# Substitutions at a nanobody interface with a copper-binding protein

A surface that mixes methionines and prolines with glutamates poses a chemical problem: a binder must cover the nonpolar side chains while leaving the carboxylates either water or polar partners. The target here, a copper-binding protein from an Acidobacteriota bacterium, presented such a surface.

Target sequence: MGPPGYPPPVMNQPYPATGIVVLINRQEGWIEINHDEIKGLMPAMQMEFWVKDKALLDNAKAGDRVDFTIIETPKGEYLTELRRATSNSPSP

Starting nanobody: DVQLQASGGGSVQAGGSLRLSCVASQNLSIFKQFGWYRQVPGSQRERVALIHETFTKYAGSVEGRFTISRDNAKNSIYLQMNNLKPEDSAVYYCRALGTGDYWGQGTQVTVSS

Modelled complex:
């Protein structure tokens, strides 16, 4: 099913997302992710997301597959949750 | 290598319009995505607009007033800025993303009330 277009985003609503981390800028507080389609928001593409809490960026590194949550705001897209995708993560 | 040259900035009264241009030294087809960003001294750089194929996305503060576009024949990306406000004053940077990540040197936009 091709995308006919994306509706205007719903502000301050969480959107679940997945992707591969491309780059992390801890000093400025953002992460760039080559993400899969974010349903209802945008097609698969590569985009940076801001964080309120820079400590979230310690949860991943470049090359990781991640699950994350973003919120659309007038100031940009903020990432509120970030976890490495662990479909078969080894346990200690 | 790839160079991006941004131009078209200047001074304008509130309510006015400007068109920023960004000329690439290579064919635009080698890039997947383009954007315009802006920065005021002492603040973080803000993404203003981006275009990925036919999908466009704008910062909420400029939606409805700014339009990103491209002209492959001229190797150029544009930002049409209408109904400018003093808070739009900044240095504007273009970005092209493909195998590499390239930034223009910026063009100053100053909007007076």
């Amino acid at each position: 099913m091709g995308p006919p277009g994306y509706p205007p985003p719903v502000m301050n609503q969480p959107y679940p997302a997945t992707g591969i981390v491309v780059l992390i800028n801890r000093q400025e507080g953002w992460i760039e992710i080559n993400h899969d389609e974010i349903k209802g928001l945008m097609p698969a593409m590569q985009m940076e997301f801001w964080v309120k809490d820079k400590a979230l960026l310690d949860n991943a590194k470049a090359g990781d597959r991640v699950d994350f949550t973003i919120i659309e705001t007038p100031k940009g897209e903020y990432l509120t949750e970030l976890r490495r995708a662990t479909s078969n993560s080894p346990s200690p | 290598d790839v160079q991006l040259q941004a131009s078209g900035g200047g001074s304008v009264q509130a309510g006015g319009s400007l068109r920023l241009s960004c000329v690439a030294s290579q064919n635009l087809s080698i890039f997947k995505q383009f954007g315009w960003y802006r920065q005021v001294p002492g603040s973080q750089r803000e993404r203003v607009a981006l275009i990925h194929e036919t999908f466009t996305k704008y910062a909420g503060s400029v939606e409805g007033r700014f339009t990103i576009s491209r002209d492959n024949a001229k190797n150029s990306i544009y930002l049409q800025m209408n109904n400018l406000k003093p808070e739009d004053s900044a240095v504007y940077y273009c970005r092209a993303l493909g195998t590499g990540d390239y930034w223009g040197q910026g063009t100053q936009v100053t909007v007076s009330s």

The structures came from a model, and the effects on binding were predicted from them rather than measured. Numbering is sequential along each chain and follows no antibody scheme. Residues belong to the binder unless assigned to the target.

Initially, L50, H52 and F55 of CDR2 gathered around target M45, while R47, K57 and R95 formed salt bridges with target glutamates. Each step was built on, and compared with, the best design so far, called the template.

## Step 1: F to K at position 55

The lysine variant was predicted to bind worse. F55 had rested against target Y6, M42, P43 and M45, whereas K55 made a hydrogen bond to the backbone of target A44. That bond and some gains elsewhere apparently could not repay the lost nonpolar packing.

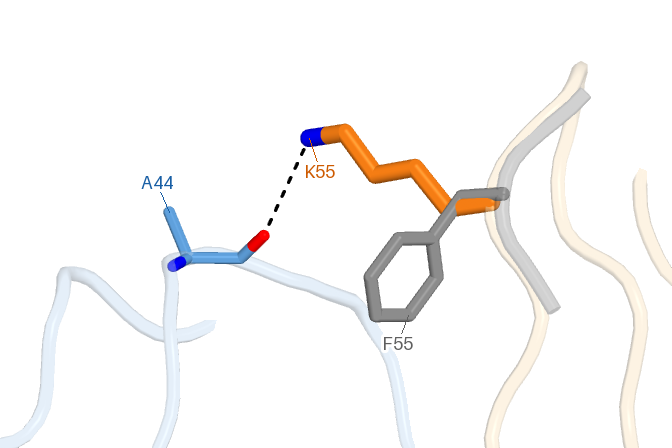
F to K at position 55 near target A44, with the old binder overlaid on the new pose (old side chain gray, new orange, target residues blue). Dashes in these pictures mark polar contacts in a single prediction; the text counts only contacts that most of the models share.

## Step 2: L to K at position 50, F to Y at 55, R to K at 95, L to Q at 97

Computed binding fell sharply, and the model could not place the binder reliably. L50 had covered target M45 and M47, where a charge would plausibly be costly, but its effect could not be separated from the others.

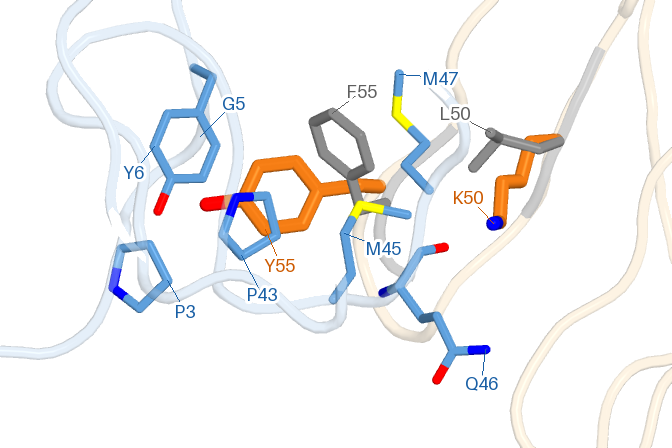
F to Y at position 55 and L to K at 50, overlaid on the earlier pose near target Y6, M45 and M47.

## Step 3: F to W at position 55

Tryptophan ranked far lower. It retained target M42, P43 and M45 but exchanged target Y6 for target G2 and P3, while K57 lost its packing against target M42 and M47. The larger ring may have disturbed the local fit.

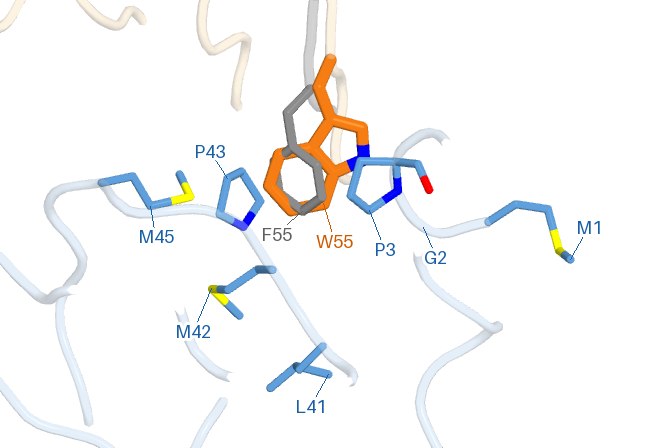
F to W at position 55, with target G2, P3, M42, P43 and M45.

## Step 4: F to Y at positions 34 and 55, K to R at 57, L to M at 97

This combination was much less likely to bind, by the model. F34 of CDR1 had made no consistent contact, but F55, K57 and L97 had all engaged the target. No dependable pose emerged to explain the loss.

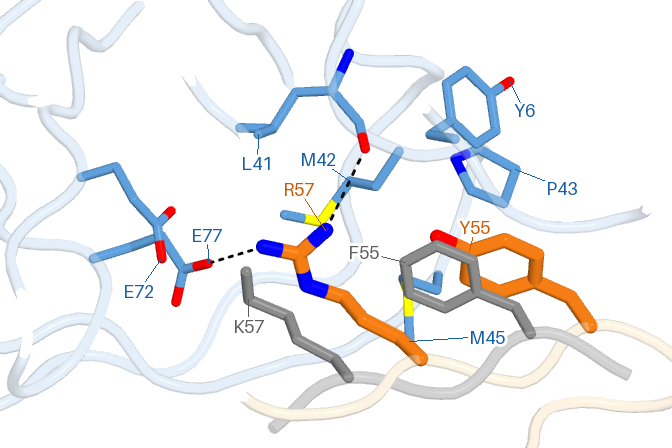
F to Y at position 55 and K to R at 57, with target M42, E72 and E77.

## Step 5: A to V at position 59

Valine ranked higher and entered the template. The CDR2 alanine had lacked a steady partner, whereas V59 just grazed target P74 and K75. Its extra methyl groups may have filled a little space, though such light contact explained the gain only weakly.

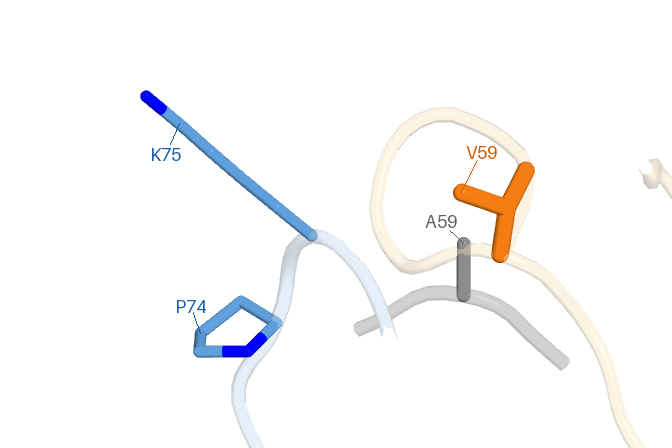
A to V at position 59, with target P74 and K75.

## Step 6: L to F at position 50, T to D at 54, T to W at 56, R to H at 95

Computed binding went up, and all four substitutions were carried forward. Unlike T56, W56 in CDR2 lay against target G2, P3 and P4, a proline-rich stretch suited to a broad aromatic face. F50 preserved the contacts with target M45 and M47, and position 54 remained unengaged.

H95 gave up the salt bridges to target E32 and E48. Among changes elsewhere, R45 gained target W50 and Q44 lost target E28. The new packing plausibly outweighed the losses, but this step isolated no single cause.

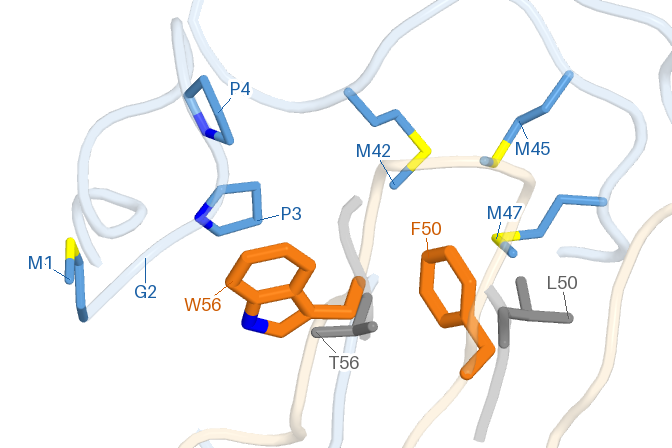
L to F at position 50 and T to W at 56, with target G2, P3, P4, M45 and M47.

## Step 7: F to Y at position 55, V to T at 59, L to Y at 97, D to A at 101

The variant was predicted to bind far worse. Y55 kept the phenylalanine's contacts and hydrogen-bonded to the backbone of target L41. T59 bonded to the backbone of target P74 and G76, Y97 bonded to target E32 and Q46, and A101 removed a negative charge near target E32. These contacts did not explain the decline, although new hydrogen bonds need not repay the cost of taking polar groups out of water.

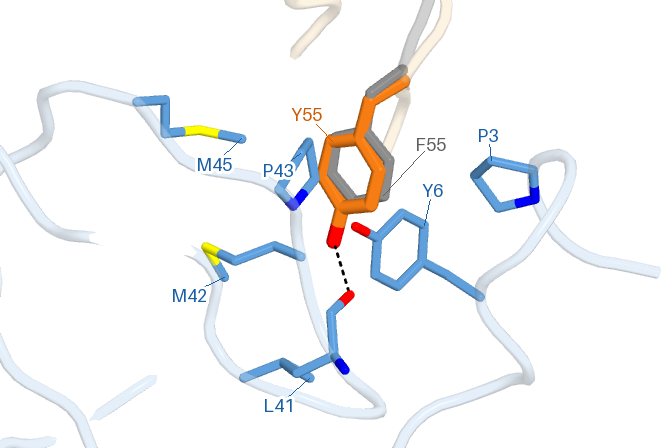
F to Y at position 55, with target Y6, L41, M42, P43 and M45.

## Step 8: F to V at position 55

With valine, computed binding dropped steeply and the binder's placement became uncertain. The template's F55 spanned target P3, Y6, M42, P43 and M45, a patch that valine was probably too short to cover.

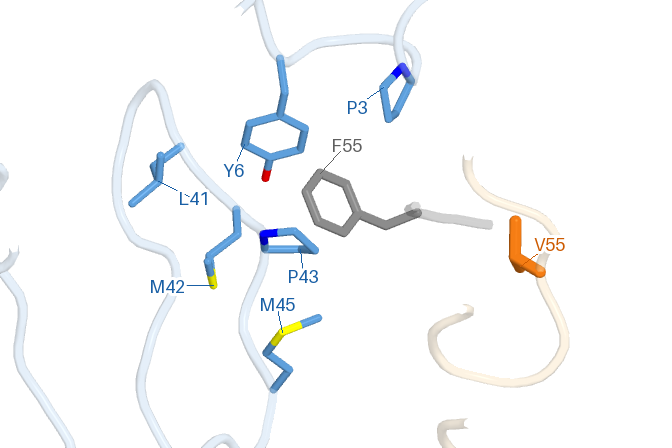
F to V at position 55, overlaid on the earlier pose near target P3, Y6, M42 and M45.

## Step 9: F to I at position 55

Isoleucine also ranked far lower, with no reliable pose. Nonpolar character alone appeared insufficient, suggesting that the same target patch favored the flat shape of phenylalanine over a branched chain.

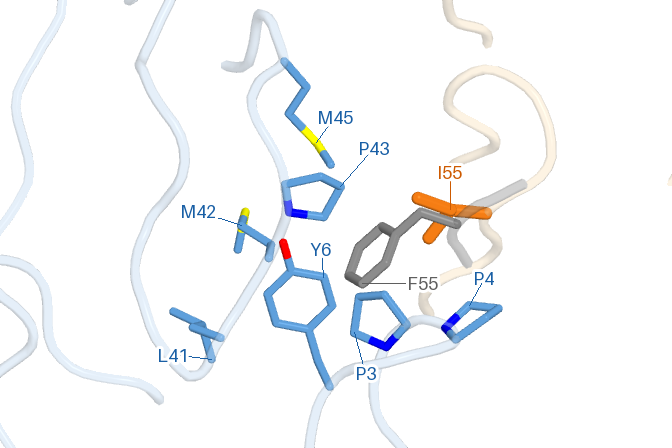
F to I at position 55, with target P3, Y6, M42, P43 and M45.

## Step 10: F to M at position 50, H to V at 52, F to Y at 55, K to I at 57

The model judged binding much less likely and settled on no clear arrangement. The substitutions altered the rings around target M45 and removed the charge that had paired with target E72 and E77. Either change could have contributed.

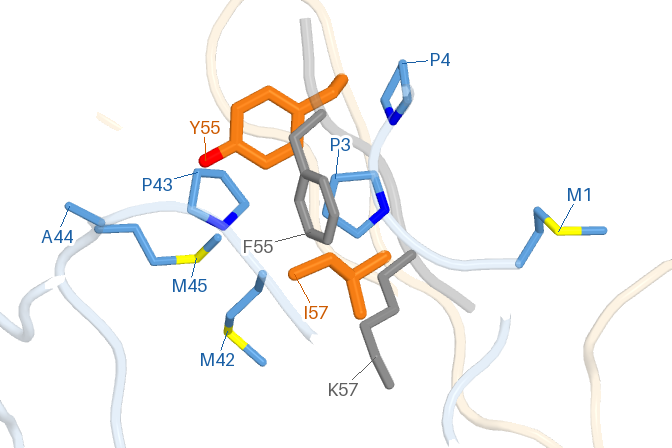
F to Y at position 55 and K to I at 57, with target P3, M42, P43 and M45.

## Step 11: K to N at position 57

The asparagine variant was predicted to bind much worse. K57 had touched target L41 and formed salt bridges with target E72 and E77. The shorter, neutral N57 instead hydrogen-bonded to the backbone of target Y6 and P7. The binder shifted, separating Y37 from target E48 and R45 from target W50, which suggested that the lysine had helped hold its orientation.

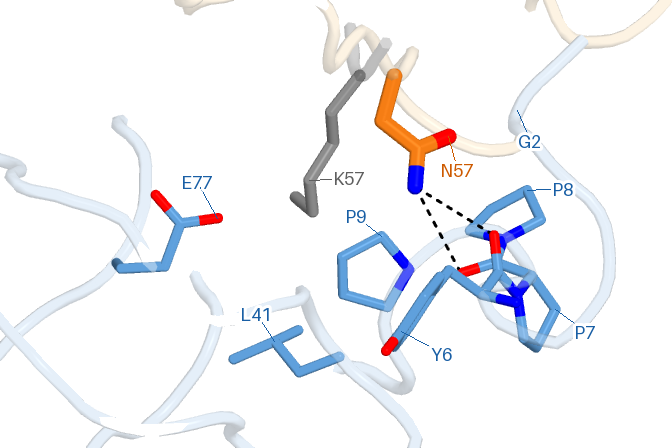
K to N at position 57, with target Y6, P7, L41 and E77.

## Step 12: Q to T at position 33, F to L at 50, H to G at 52, F to P at 55

This set ranked far below the template and gave no trustworthy pose. It removed the rings contacting target M45 and the glutamine bonded to target Q46. Glycine and proline may also have reshaped CDR2.

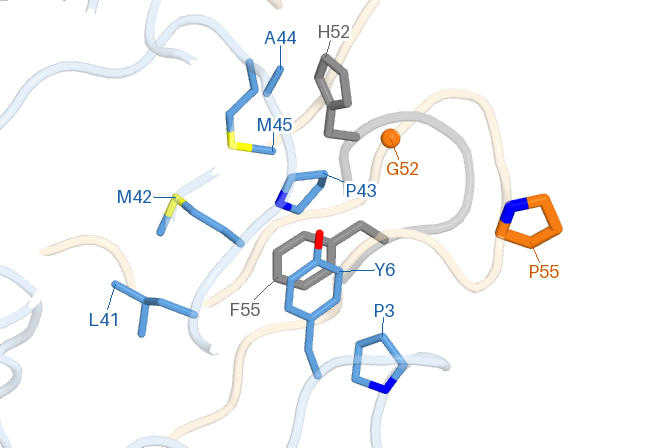
F to P at position 55 and H to G at 52, overlaid on the earlier pose near target M42, P43 and M45.

## Step 13: Q to H at position 33

Computed binding went down with histidine. Q33 in CDR1 had hydrogen-bonded to the backbone of target Q46. H33 leaned on target M47 instead, and Y37 lost its packing against target E48. The ring probably could not reproduce the geometry of the flexible amide.

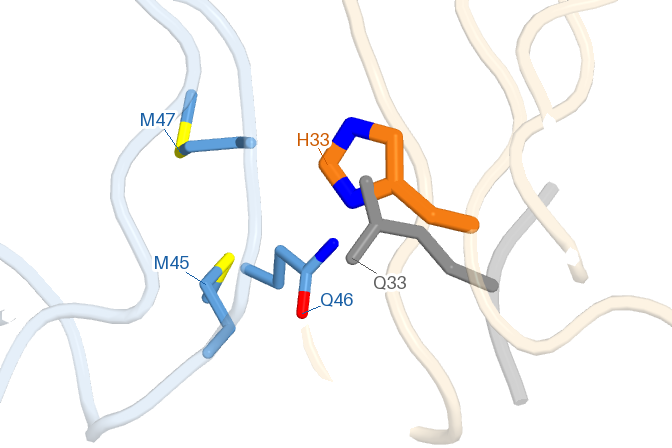
Q to H at position 33, with target M45, Q46 and M47.

## Step 14: F to Y at position 50, H to N at 52, L to F at 97, D to E at 101

Binding became far less likely by the model, which left the pose unresolved. Y50 and N52 changed the nonpolar cover of target M45, F97 enlarged the partner of target Q46, and E101 kept a negative charge. Their separate effects remained unknown.

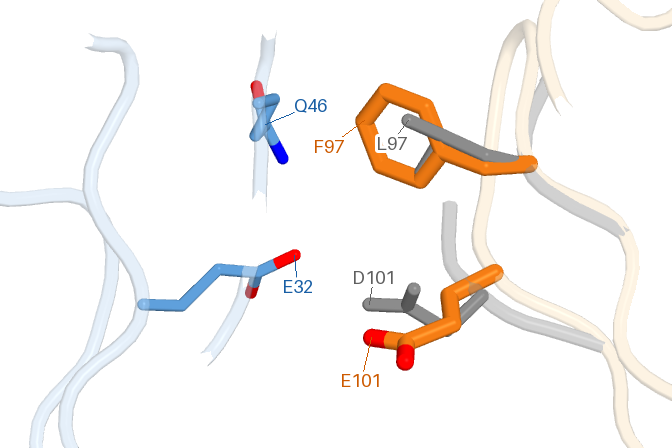
L to F at position 97 and D to E at 101, overlaid on the earlier pose near target E32 and Q46.

## Step 15: W to S at position 56

Serine brought a large fall in computed binding. W56 had covered target G2, P3 and P4, whereas S56 only brushed target P3. This single substitution supported the inference that tryptophan packing had contributed to the gain in step 6.

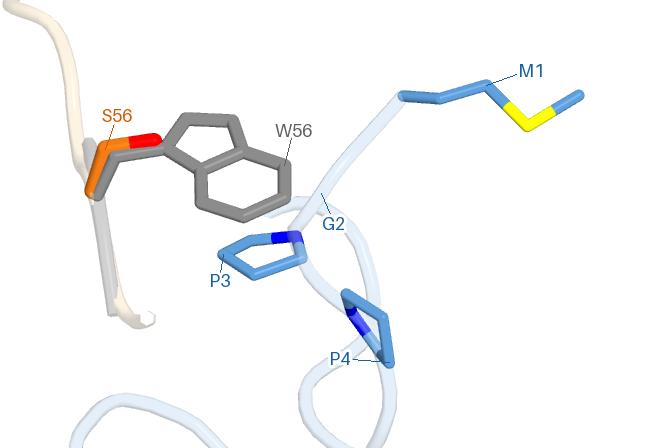
W to S at position 56, with target M1, G2, P3 and P4.

## Step 16: F to Y at position 55, K to Q at 57, V to P at 59, L to P at 97

Together these ranked much lower. In a shifted pose, Q57 met target P9 in place of the salt bridges, Y55 lost target Y6, P59 lost target K75, and P97 moved from target Q46 to target E48. Y37 also let go of target E48. The resemblance to step 11 pointed to the missing lysine, without excluding the other substitutions.

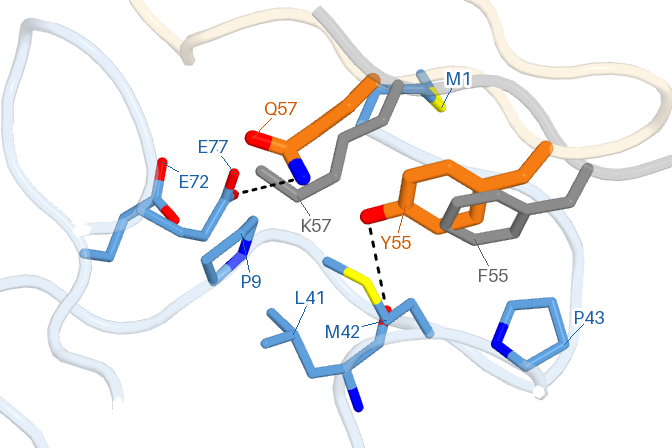
F to Y at position 55 and K to Q at 57, with target P9, L41, E72 and E77.

## Step 17: D to H at position 101

The histidine variant was predicted to bind better and became the template. D101 in CDR3 had held a negative charge near target E32, whereas H101 hydrogen-bonded to that carboxylate. The gain probably came from replacing a repulsion with an attraction.

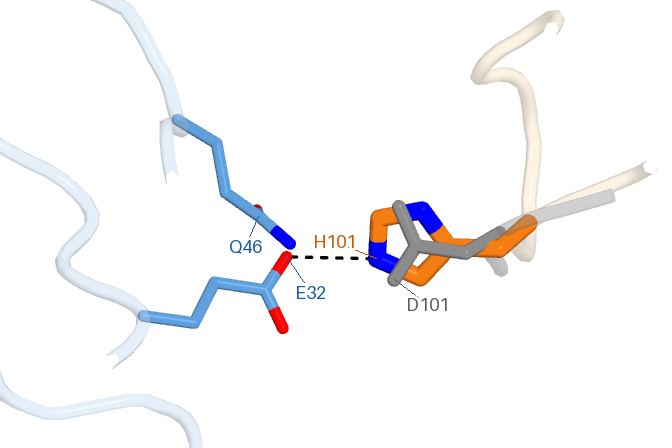
D to H at position 101, with target E32 and Q46.

## The resulting design and the target's preferences

The best design, from step 17, ranked far above the start. Its new residues were F50, D54, W56, V59, H95 and H101, and its interface was modelled with confidence.

Final sequence: DVQLQASGGGSVQAGGSLRLSCVASQNLSIFKQFGWYRQVPGSQRERVAFIHEDFWKYVGSVEGRFTISRDNAKNSIYLQMNNLKPEDSAVYYCHALGTGHYWGQGTQVTVSS

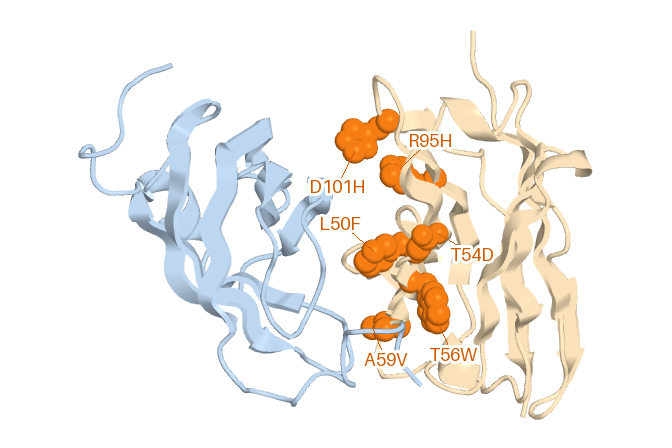
The whole final complex, with the target pale blue, the binder pale orange and side chains that differ from the start as orange spheres.

The predictions favored an aromatic CDR2 over the target's methionines and prolines. The clearest preferences were phenylalanine at position 55 and tryptophan at 56, alongside F50 and H52, which were never varied alone. Valine was preferred to alanine at 59.

For polar partners, they favored lysine at 57 for target E72 and E77, glutamine at 33 for the backbone of target Q46, and histidine at 101 for target E32. Framework Y37 and R47 engaged target E48, though neither was varied.

The predictions argued against a charged, branched or larger side chain at 55, a small one at 56, losing the charge at 57, and an acid facing target E32. Every variant with tyrosine at 55 also ranked far lower, but each carried other substitutions.